# Fitting a nanobody to a mixed surface on a thioredoxin family protein

The site on this Microbacteriaceae thioredoxin family protein posed a problem of mixed chemistry. A loop phenylalanine and several aliphatic side chains lay among serines, acids and an arginine, so a binder had to cover greasy surface without leaving the neighboring polar groups buried and unpaired.

Target sequence: MKLLFFASSFCEPCIQTRAVLDQASTLVPALTIAELDAVSHEAEAERAGIRSTPTVIVLDQDDAEVFRAEGVPTLNQVLVALAKAV

Starting nanobody: QVQLQESGGGLVQAGGSLRLSCAASGRTSSIVYMGWFRQAPGKEREFVAAINWSGGSTNYADSVKGRFTISRDNAKNTVYLQMNSLKPEDTAVYYCAAEARISPTTREYYWGQGTQVTVSS

Computed backbone of the complex, before any changes:
């Protein structure tokens, strides 16, 4: 299962989000996280419809989006989304 | 530990130009981004510009796009802010900032002491 994390420079909420995703990664060893700078990866951000950072997207095994959060997600929101992506 | 030293502030007339410099020292290999913020009296500190340290991609506040240019010299661990077409509303203390990777998942911010830019009409 895969999680996309869109971030930007000097983004305080991105620091908080990184901490949540680190906790999720510890609890779910199969989780793969890709952190993407929305400015450097403008094409990817546009295709994904990114309007702000942080944005977290959870993909299932077929790369279909099953969850999206704009802003800092809670650990519980992430874990529930990962369960849906199985 | 990253230390930042700003220079280049001063008094300039509207329409003029000024170039700010910020030299980084210490654990500079940990730097991911460098940038500039500014704070006018009675206002909150606001983002001006940032540069990705490795790839060189840049980002600007809308209020400065087309007038300010951020650049870097990695050999000197120095970031620059070229400020053109200055307006009185650009008057502020300008702070150099660095975002550094402390661990794979942890970032820290480091700040310079600030340099005053005053744009007279």
């Amino acid at each position: 299962m895969k999680l996309l994390f869109f971030a930007s420079s000097f983004c305080e909420p991105c620091i908080q989000t990184r901490a949540v995703l680190d906790q999720a990664s510890t609890l779910v060893p199969a989780l793969t996280i890709a952190e993407l700078d929305a400015v450097s990866h403008e094409a990817e951000a546009e295709r994904a419809g990114i309007r702000s950072t942080p944005t977290v997207i959870v993909l299932d095994q077929d790369d279909a989006e099953v969850f999206r959060a704009e802003g800092v997600p809670t650990l519980n929101q992430v874990l529930v989304a990962l369960a849906k992506a199985v | 530990q990253v230390q930042l030293q700003e220079s280049g502030g001063g008094l300039v007339q509207a329409g003029g130009s000024l170039r700010l410099s910020c030299a980084a020292s210490g654990r500079t290999s940990s730097i991911v981004y460098m940038g500039w913020f500014r704070q006018a009296p009675g206002k909150e500190r606001e983002f001006v510009a940032a540069i990705n340290w490795s790839g060189g991609s840049t980002n600007y506040a809308d209020s400065v796009k087309g007038r300010f240019t951020i650049s870097r010299d990695n050999a000197k661990n120095t970031v620059y802010l070229q400020m053109n077409s200055l307006k009185p509303e650009d008057t502020a203390v300008y702070y150099c900032a660095a975002e550094a990777r402390i661990s794979p998942t942890t970032r820290e911010y480091y700040w310079g002491q600030g340099t005053q830019v005053t744009v007279s009409s």

Both chains are numbered sequentially, with no antibody numbering scheme. All structures and rankings were computed, and they describe the predicted quality of an interface that no experiment has checked.

In the starting model, binder Tyr33, Phe37, Ala50, Ala97, Glu99 and Tyr109 surrounded target Phe10. CDR2 lay beside target Val39 and Ser40, while CDR3 reached along the helix carrying target Ile15, Arg18 and Asp22. Each variant was compared with the parent sequence, meaning the best design up to that point.

## 1. Tyr33Trp + Arg107Lys

Binder Tyr33, in CDR1, lay against target Ser9, Phe10 and Asp37 and hydrogen-bonded to that aspartate. Arg107, in CDR3, touched target Ile15 and Arg18 and formed a salt bridge with Glu35. The variant ranked far lower, with no dependable binding pose. Tryptophan lacks the hydroxyl and lysine the broad guanidinium group, so either edit could have disrupted a polar pairing.

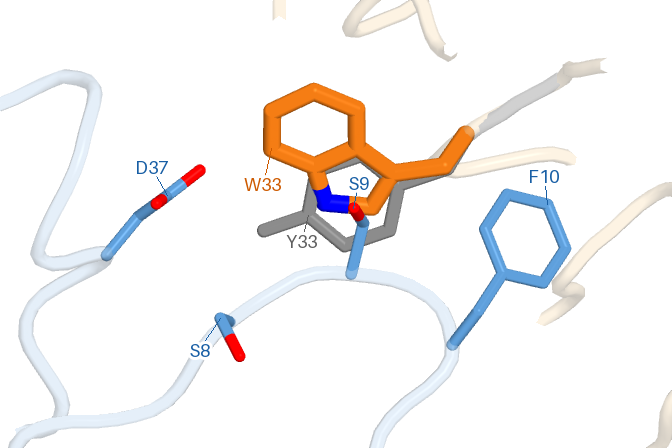
Tyr33Trp overlaid on the parent pose near target Ser9, Phe10 and Asp37, with the old side chain gray, the new one orange and target residues blue. In every panel, a dashed line is a polar contact in that particular model; the description keeps to bonds found in a majority of the models.

## 2. Tyr33Phe + Asn52Thr

Here binder Tyr33 kept its ring but lost the hydroxyl that could pair with target Asp37, and CDR2 Asn52, which grazed target Asp37 and Ser40, became threonine. This scored far below the parent sequence and could not be placed reliably. The missing hydroxyl was the natural suspect, although the threonine may have contributed.

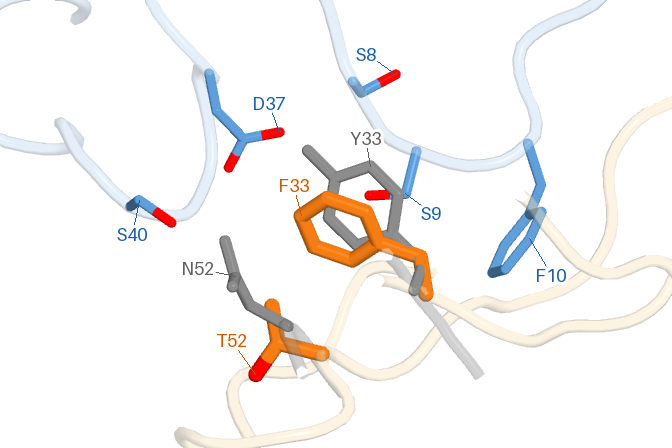
Tyr33Phe + Asn52Thr beside target Phe10, Asp37 and Ser40.

## 3. Ala97Trp + Ala98Phe

Two alanines at the base of CDR3 became aromatic. Ala97 had rested against target Phe10, and Ala98 had only brushed it. The ranking fell far lower, and the modelled complex became uncertain. The small side chains probably left room for the target's ring, which these bulky ones would have crowded.

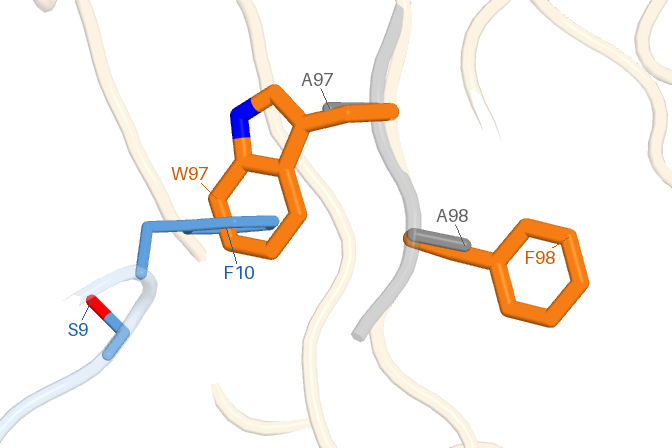
Ala97Trp + Ala98Phe overlaid on the parent pose near target Ser9 and Phe10.

## 4. Arg107Leu + Tyr109His

Leucine replaced the binder arginine that paired with target Glu35. Histidine replaced Tyr109, which covered target Phe10, Glu12 and Ile15 and hydrogen-bonded to the backbone of Cys11 and Glu12. The pair scored far below the parent sequence, without a settled pose. Any relief from parting two arginines, binder Arg107 and target Arg18, was apparently outweighed by the lost salt bridge, the smaller and more polar ring, or both.

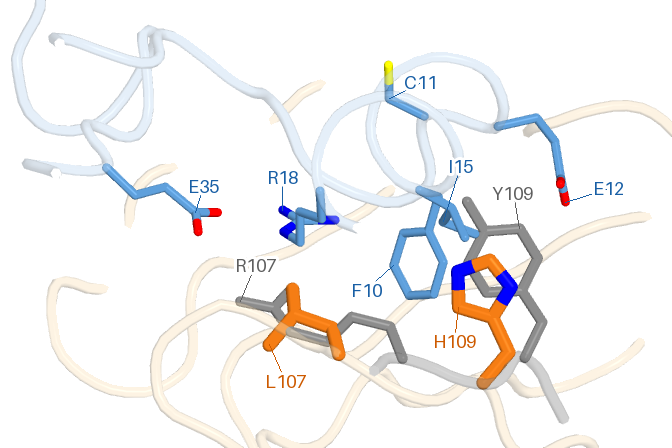
Arg107Leu + Tyr109His among target Phe10, Glu12, Ile15, Arg18 and Glu35.

## 5. Glu99Tyr + Tyr109Met

Both edits bordered target Phe10. Binder Glu99 touched that residue and hydrogen-bonded to its backbone, while Tyr109 spanned it and target Ile15. The result ranked far lower, and no trustworthy pose emerged. A tyrosine at 99 may have been unable to reproduce the backbone bond, and flexible methionine may have been a poor substitute for a ring.

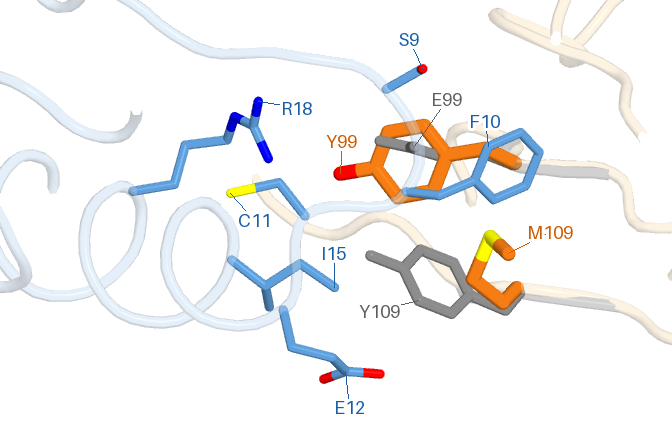
Glu99Tyr + Tyr109Met overlaid on the parent pose near target Phe10, Glu12 and Ile15.

## 6. Glu99Ile + Ile102Tyr + Thr105Gly + Arg107Tyr

These CDR3 edits replaced the binder's partners for the target's Phe10 backbone (Glu99), Asp22 (Thr105) and Glu35 (Arg107), along with Ile102, which had no lasting contact. The variant scored far below its parent sequence and had no well-defined position on the target. Removing two polar anchors while loosening the loop with glycine could explain this, but the effects were inseparable.

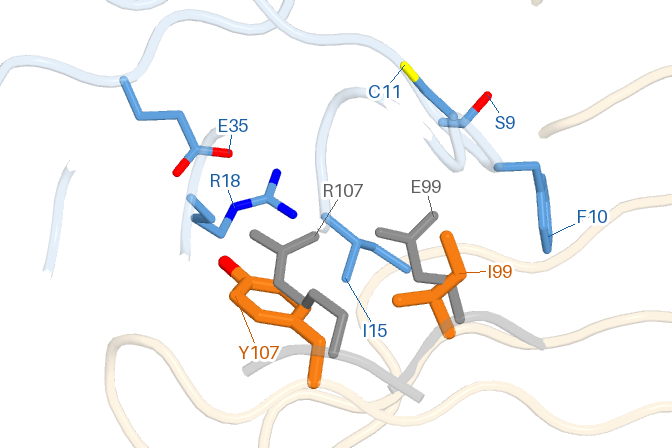
Glu99Ile and Arg107Tyr overlaid on the parent pose near target Phe10, Arg18 and Glu35.

## 7. Tyr33Arg + Ser57Asn + Thr58Ile + Glu99Phe

Binder Tyr33, Ser57 and Glu99 had hydrogen-bonded to target Asp37, Ser40 and the Phe10 backbone, respectively, and Thr58 had skimmed Val39. With all four changed, the design ranked far lower and its docking was unreliable. Arginine could in principle pair with Asp37, but probably not while reproducing the way tyrosine fitted against Phe10.

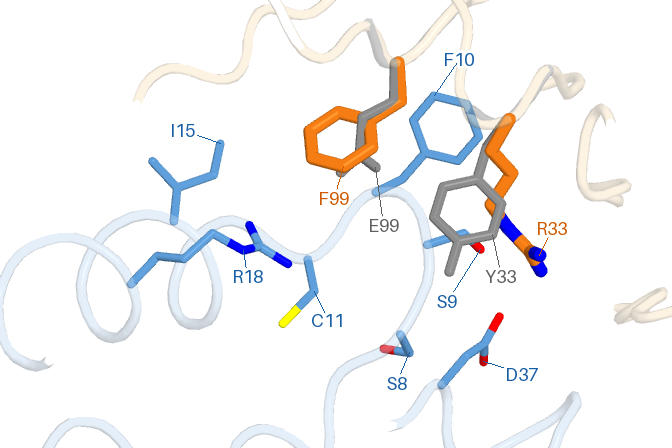
Tyr33Arg and Glu99Phe overlaid on the parent pose near target Ser9, Phe10 and Asp37.

## 8. Thr105Ile + Tyr109Phe

Each edit removed a hydroxyl from CDR3. Binder Thr105 had leaned on target Asp22, and Tyr109 had combined contacts to target Phe10, Glu12 and Ile15 with hydrogen bonds to the backbone. The variant ranked higher and became the parent sequence.

Ile105 still met Asp22. Phe109 gave up the hydrogen bonds but kept the other contacts and added target Cys11. Binder Tyr33 lost its packing against target Asp37 while remaining hydrogen-bonded to it. Nonpolar coverage seemed to matter more at 109 than the hydroxyl did, though either edit could have supplied the gain.

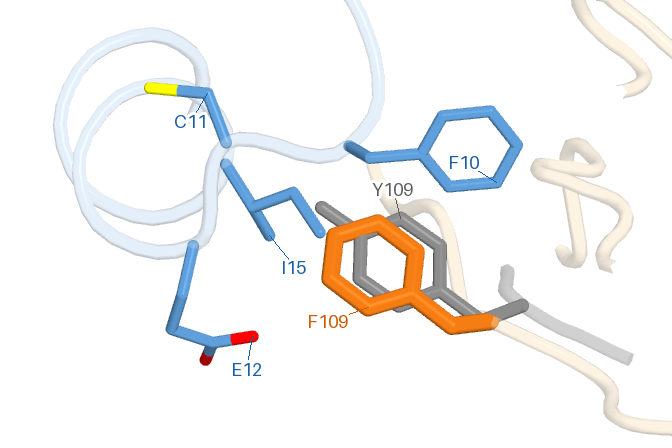
Tyr109Phe beside target Phe10, Cys11, Glu12 and Ile15.

## 9. Tyr33Val + Ala97Arg + Glu99Arg + Ile105Pro

Binder Tyr33, Ala97 and Glu99 all lined the pocket for target Phe10, and Ile105 touched target Asp22. Their replacement scored far below the parent sequence, leaving the pose unresolved. Two long, positive side chains beside a phenyl ring were a likely liability, as was the loss of the tyrosine.

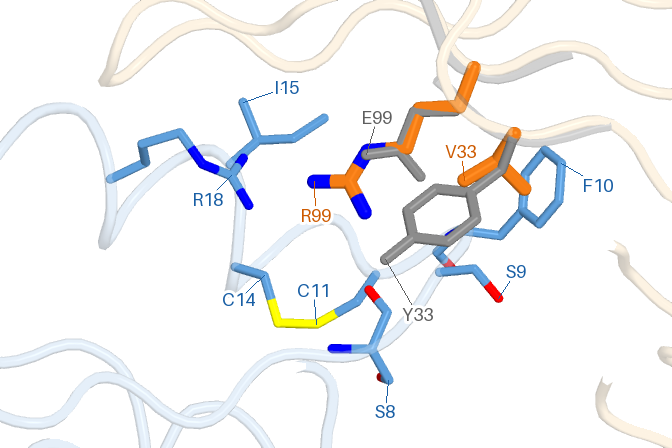
Tyr33Val and Glu99Arg overlaid on the parent pose near target Ser9, Phe10 and Cys11.

## 10. Gly35Met + Ala50Gln + Ser57His + Ala98Met

Four small binder residues grew. Ala50 had sat against target Phe10, Gly35 and Ala98 had been at its fringe, and Ser57 had hydrogen-bonded to target Ser40. This combination ranked far lower, with no convincing complex. The added bulk probably filled space that Phe10 needed.

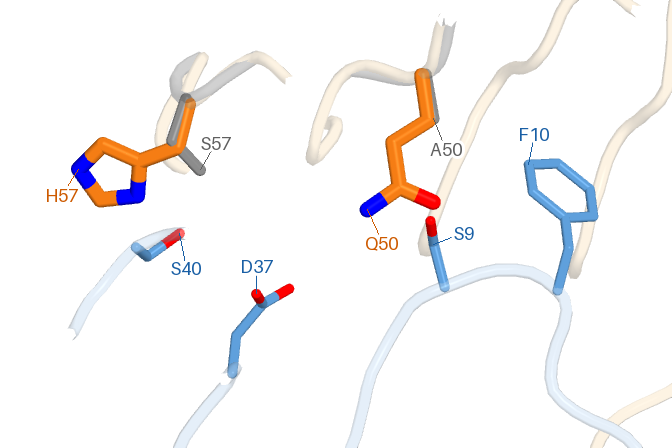
Ala50Gln and Ser57His overlaid on the parent pose near target Phe10, Asp37 and Ser40.

## 11. Glu99Thr + Arg107Tyr

Neutral hydroxyl-bearing residues replaced binder Glu99, bonded to the target's Phe10 backbone, and Arg107, paired with target Glu35. The design fell far below the parent sequence and yielded no firm pose. Threonine was probably too short to stand in for glutamate, and tyrosine could not form a salt bridge.

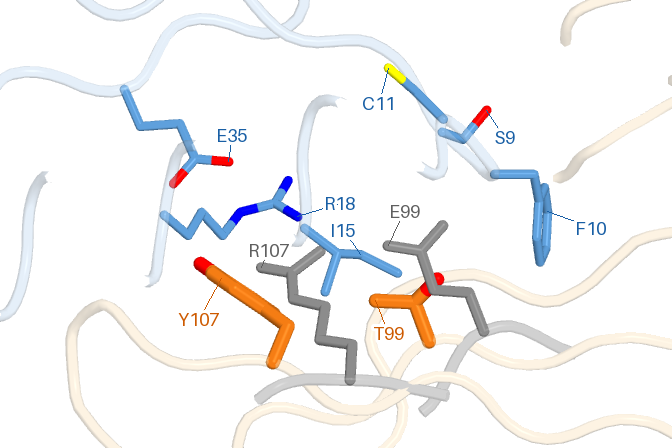
Glu99Thr + Arg107Tyr near target Phe10, Ile15, Arg18 and Glu35.

## 12. Tyr33Trp + Asn59Arg + Ala98Pro + Phe109Pro

Binder Tyr33 and Phe109 both flanked target Phe10, with Ala98 at its margin, while Asn59 contacted target Val39. The variant ranked far lower, and its placement was doubtful. Besides altering both aromatic contacts, the edits put two prolines into CDR3, which may have distorted its backbone.

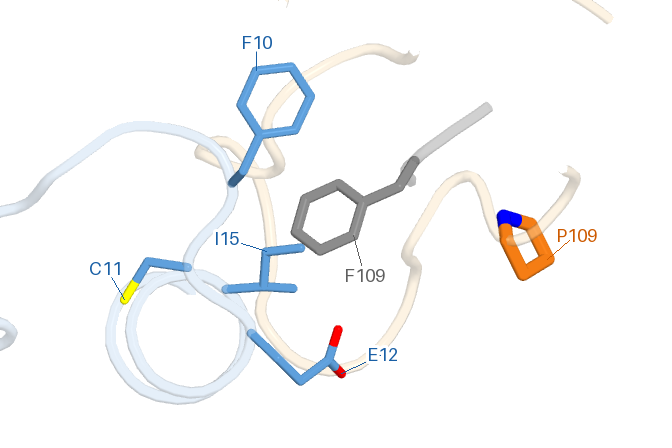
Phe109Pro overlaid on the parent pose near target Phe10, Cys11, Glu12 and Ile15.

## 13. Tyr33Leu + Asn59Leu

Leucine replaced both binder Tyr33, the hydrogen-bond partner of target Asp37, and Asn59, next to target Val39. This scored far below the parent sequence, with no credible docking. Leucine looked a reasonable match for the valine, but at 33 it offered the aspartate nothing, which was the likelier cost.

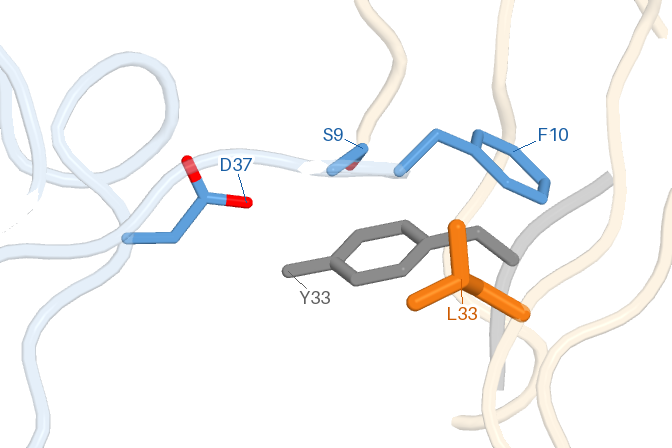
Tyr33Leu beside target Ser9, Phe10 and Asp37.

## 14. Asn59Glu + Phe109Leu

Binder Asn59, against target Val39, became acidic, and Phe109, against target Phe10, Cys11, Glu12 and Ile15, became aliphatic. The variant scored above the parent sequence and took its place.

Glu59 only grazed target Ser9 and Val39, Leu109 retained just Phe10 and Ile15, and binder Ser57 lost its bond to target Ser40. Elsewhere, binder Ile105 gained packing and a backbone hydrogen bond with target Arg18, and binder Thr106 reached Asp22. The edited residues' own contacts did not explain the gain, which may have come from CDR3 settling closer to the helix.

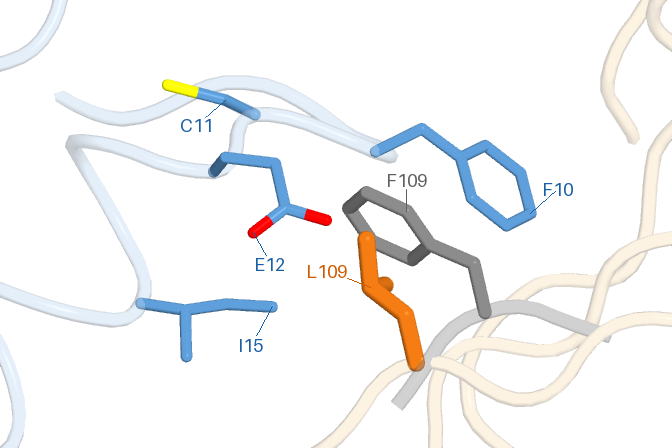
Phe109Leu beside target Phe10, Cys11, Glu12 and Ile15.

## 15. Tyr33Ser + Met34Phe + Ala97Val + Leu109Asn

Binder Tyr33, Ala97 and Leu109 all bore on target Phe10, and Met34 touched it lightly. Changing them ranked far lower and left the binder without a clear pose. Serine's hydroxyl probably could not reach target Asp37, while valine may have crowded Phe10 and asparagine made its surroundings more polar.

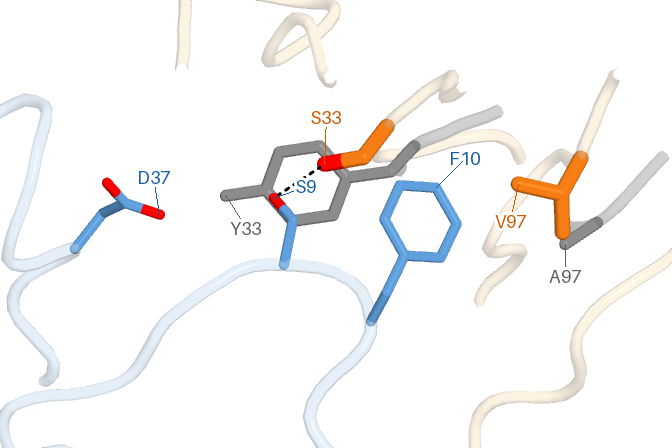
Tyr33Ser and Ala97Val near target Ser9, Phe10 and Asp37.

## 16. Tyr33Lys + Arg107Asn

Lysine replaced binder Tyr33, facing target Asp37, and asparagine replaced Arg107, which touched target Arg18 and paired with Glu35. The outcome scored far below the parent sequence, with an indeterminate pose. Whatever attraction lysine offered Asp37 apparently failed to compensate for losing both a ring and a salt bridge.

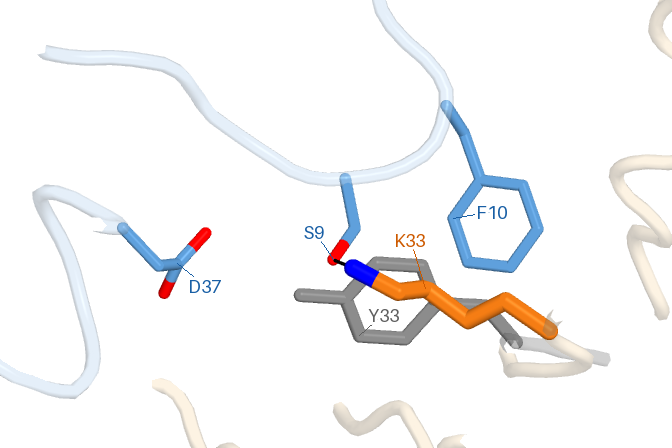
Tyr33Lys beside target Ser9, Phe10 and Asp37.

## 17. Gly55Asp + Glu59Asp + Ile105Trp + Leu109Phe

In CDR2, Gly55 had no persistent contact and Glu59 only skimmed target Ser9 and Val39. In CDR3, Ile105 met target Arg18 and Asp22, and Leu109 met Phe10 and Ile15. The variant ranked higher and was carried forward as the parent sequence.

Trp105 spread across target Arg18, Leu21, Asp22 and Ile33 and hydrogen-bonded to Asp22, although the backbone bond to Arg18 and binder Thr106's contact were lost. Asp55 bonded to target Ser40, Asp59 settled against Val39, and Phe109 recovered Cys11. Binder Tyr33 added packing with target Ser8 and Asp37, and binder Asn52 bonded to Asp37. An indole, broad and greasy but able to donate a hydrogen bond, plausibly suited this mixed patch, yet no single edit could be credited.

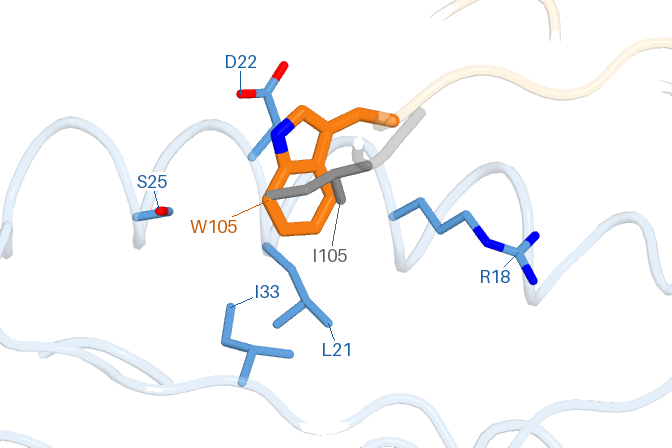
Ile105Trp among target Arg18, Leu21, Asp22, Ser25 and Ile33.

## 18. Ser57Val + Asp59Ser

Binder Ser57 was again hydrogen-bonded to target Ser40, and Asp59 lay against target Val39. With valine and serine in their places, the design ranked about level with the parent sequence, which was retained. Val57 contacted both Val39 and Ser40, Ser59 kept Val39, and binder Asn52 lost its bond to target Asp37. New packing may have roughly offset the lost hydrogen bonds.

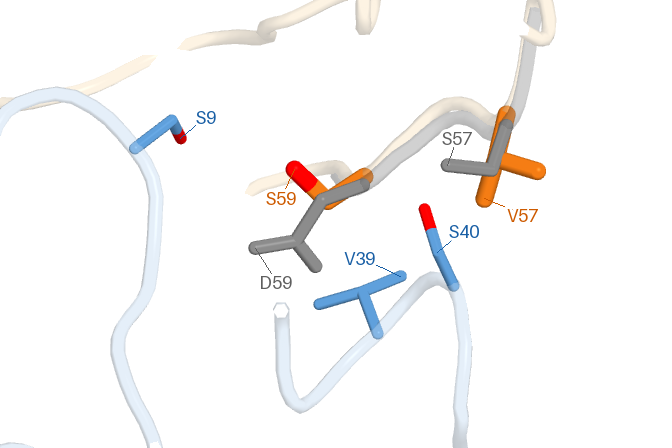
Ser57Val + Asp59Ser near target Ser9, Val39 and Ser40.

## The best design and the target's preferences

Variant 17 was the best overall, ranking far higher than the starting nanobody with a confidently predicted interface. Its net edits were Gly55Asp + Asn59Asp + Thr105Trp + Tyr109Phe.

Final sequence: QVQLQESGGGLVQAGGSLRLSCAASGRTSSIVYMGWFRQAPGKEREFVAAINWSDGSTDYADSVKGRFTISRDNAKNTVYLQMNSLKPEDTAVYYCAAEARISPWTREFYWGQGTQVTVSS

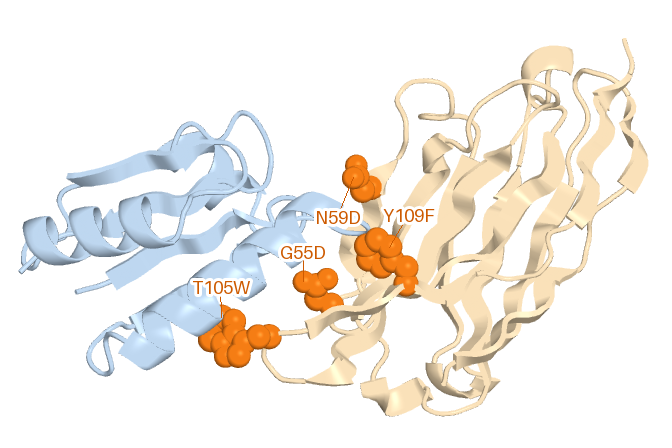
The final complex, with the target pale blue, the binder pale orange and side chains that differ from the start as orange spheres.

The predictions favored a pocket for target Phe10, with binder Phe37 and Tyr33 as walls and small residues at 50 and 97. They also favored keeping three polar links: binder Tyr33 to target Asp37, Glu99 to the Phe10 backbone, and Arg107 to Glu35. Every variant that altered one of these three ranked far lower, although each carried other edits too.

There was more freedom around this core. Position 109 did well with phenylalanine or leucine against target Phe10 and Ile15, whereas methionine, histidine, asparagine and proline appeared only in poor combinations. The best design placed tryptophan at 105, bridging target Leu21, Ile33 and Asp22, and small polar or acidic CDR2 residues beside target Val39 and Ser40, where positions 57 and 59 tolerated some variation. The predictions argued against adding bulk or positive charge within the Phe10 pocket, putting proline into CDR3, or trading the three polar links for hydrophobic surface.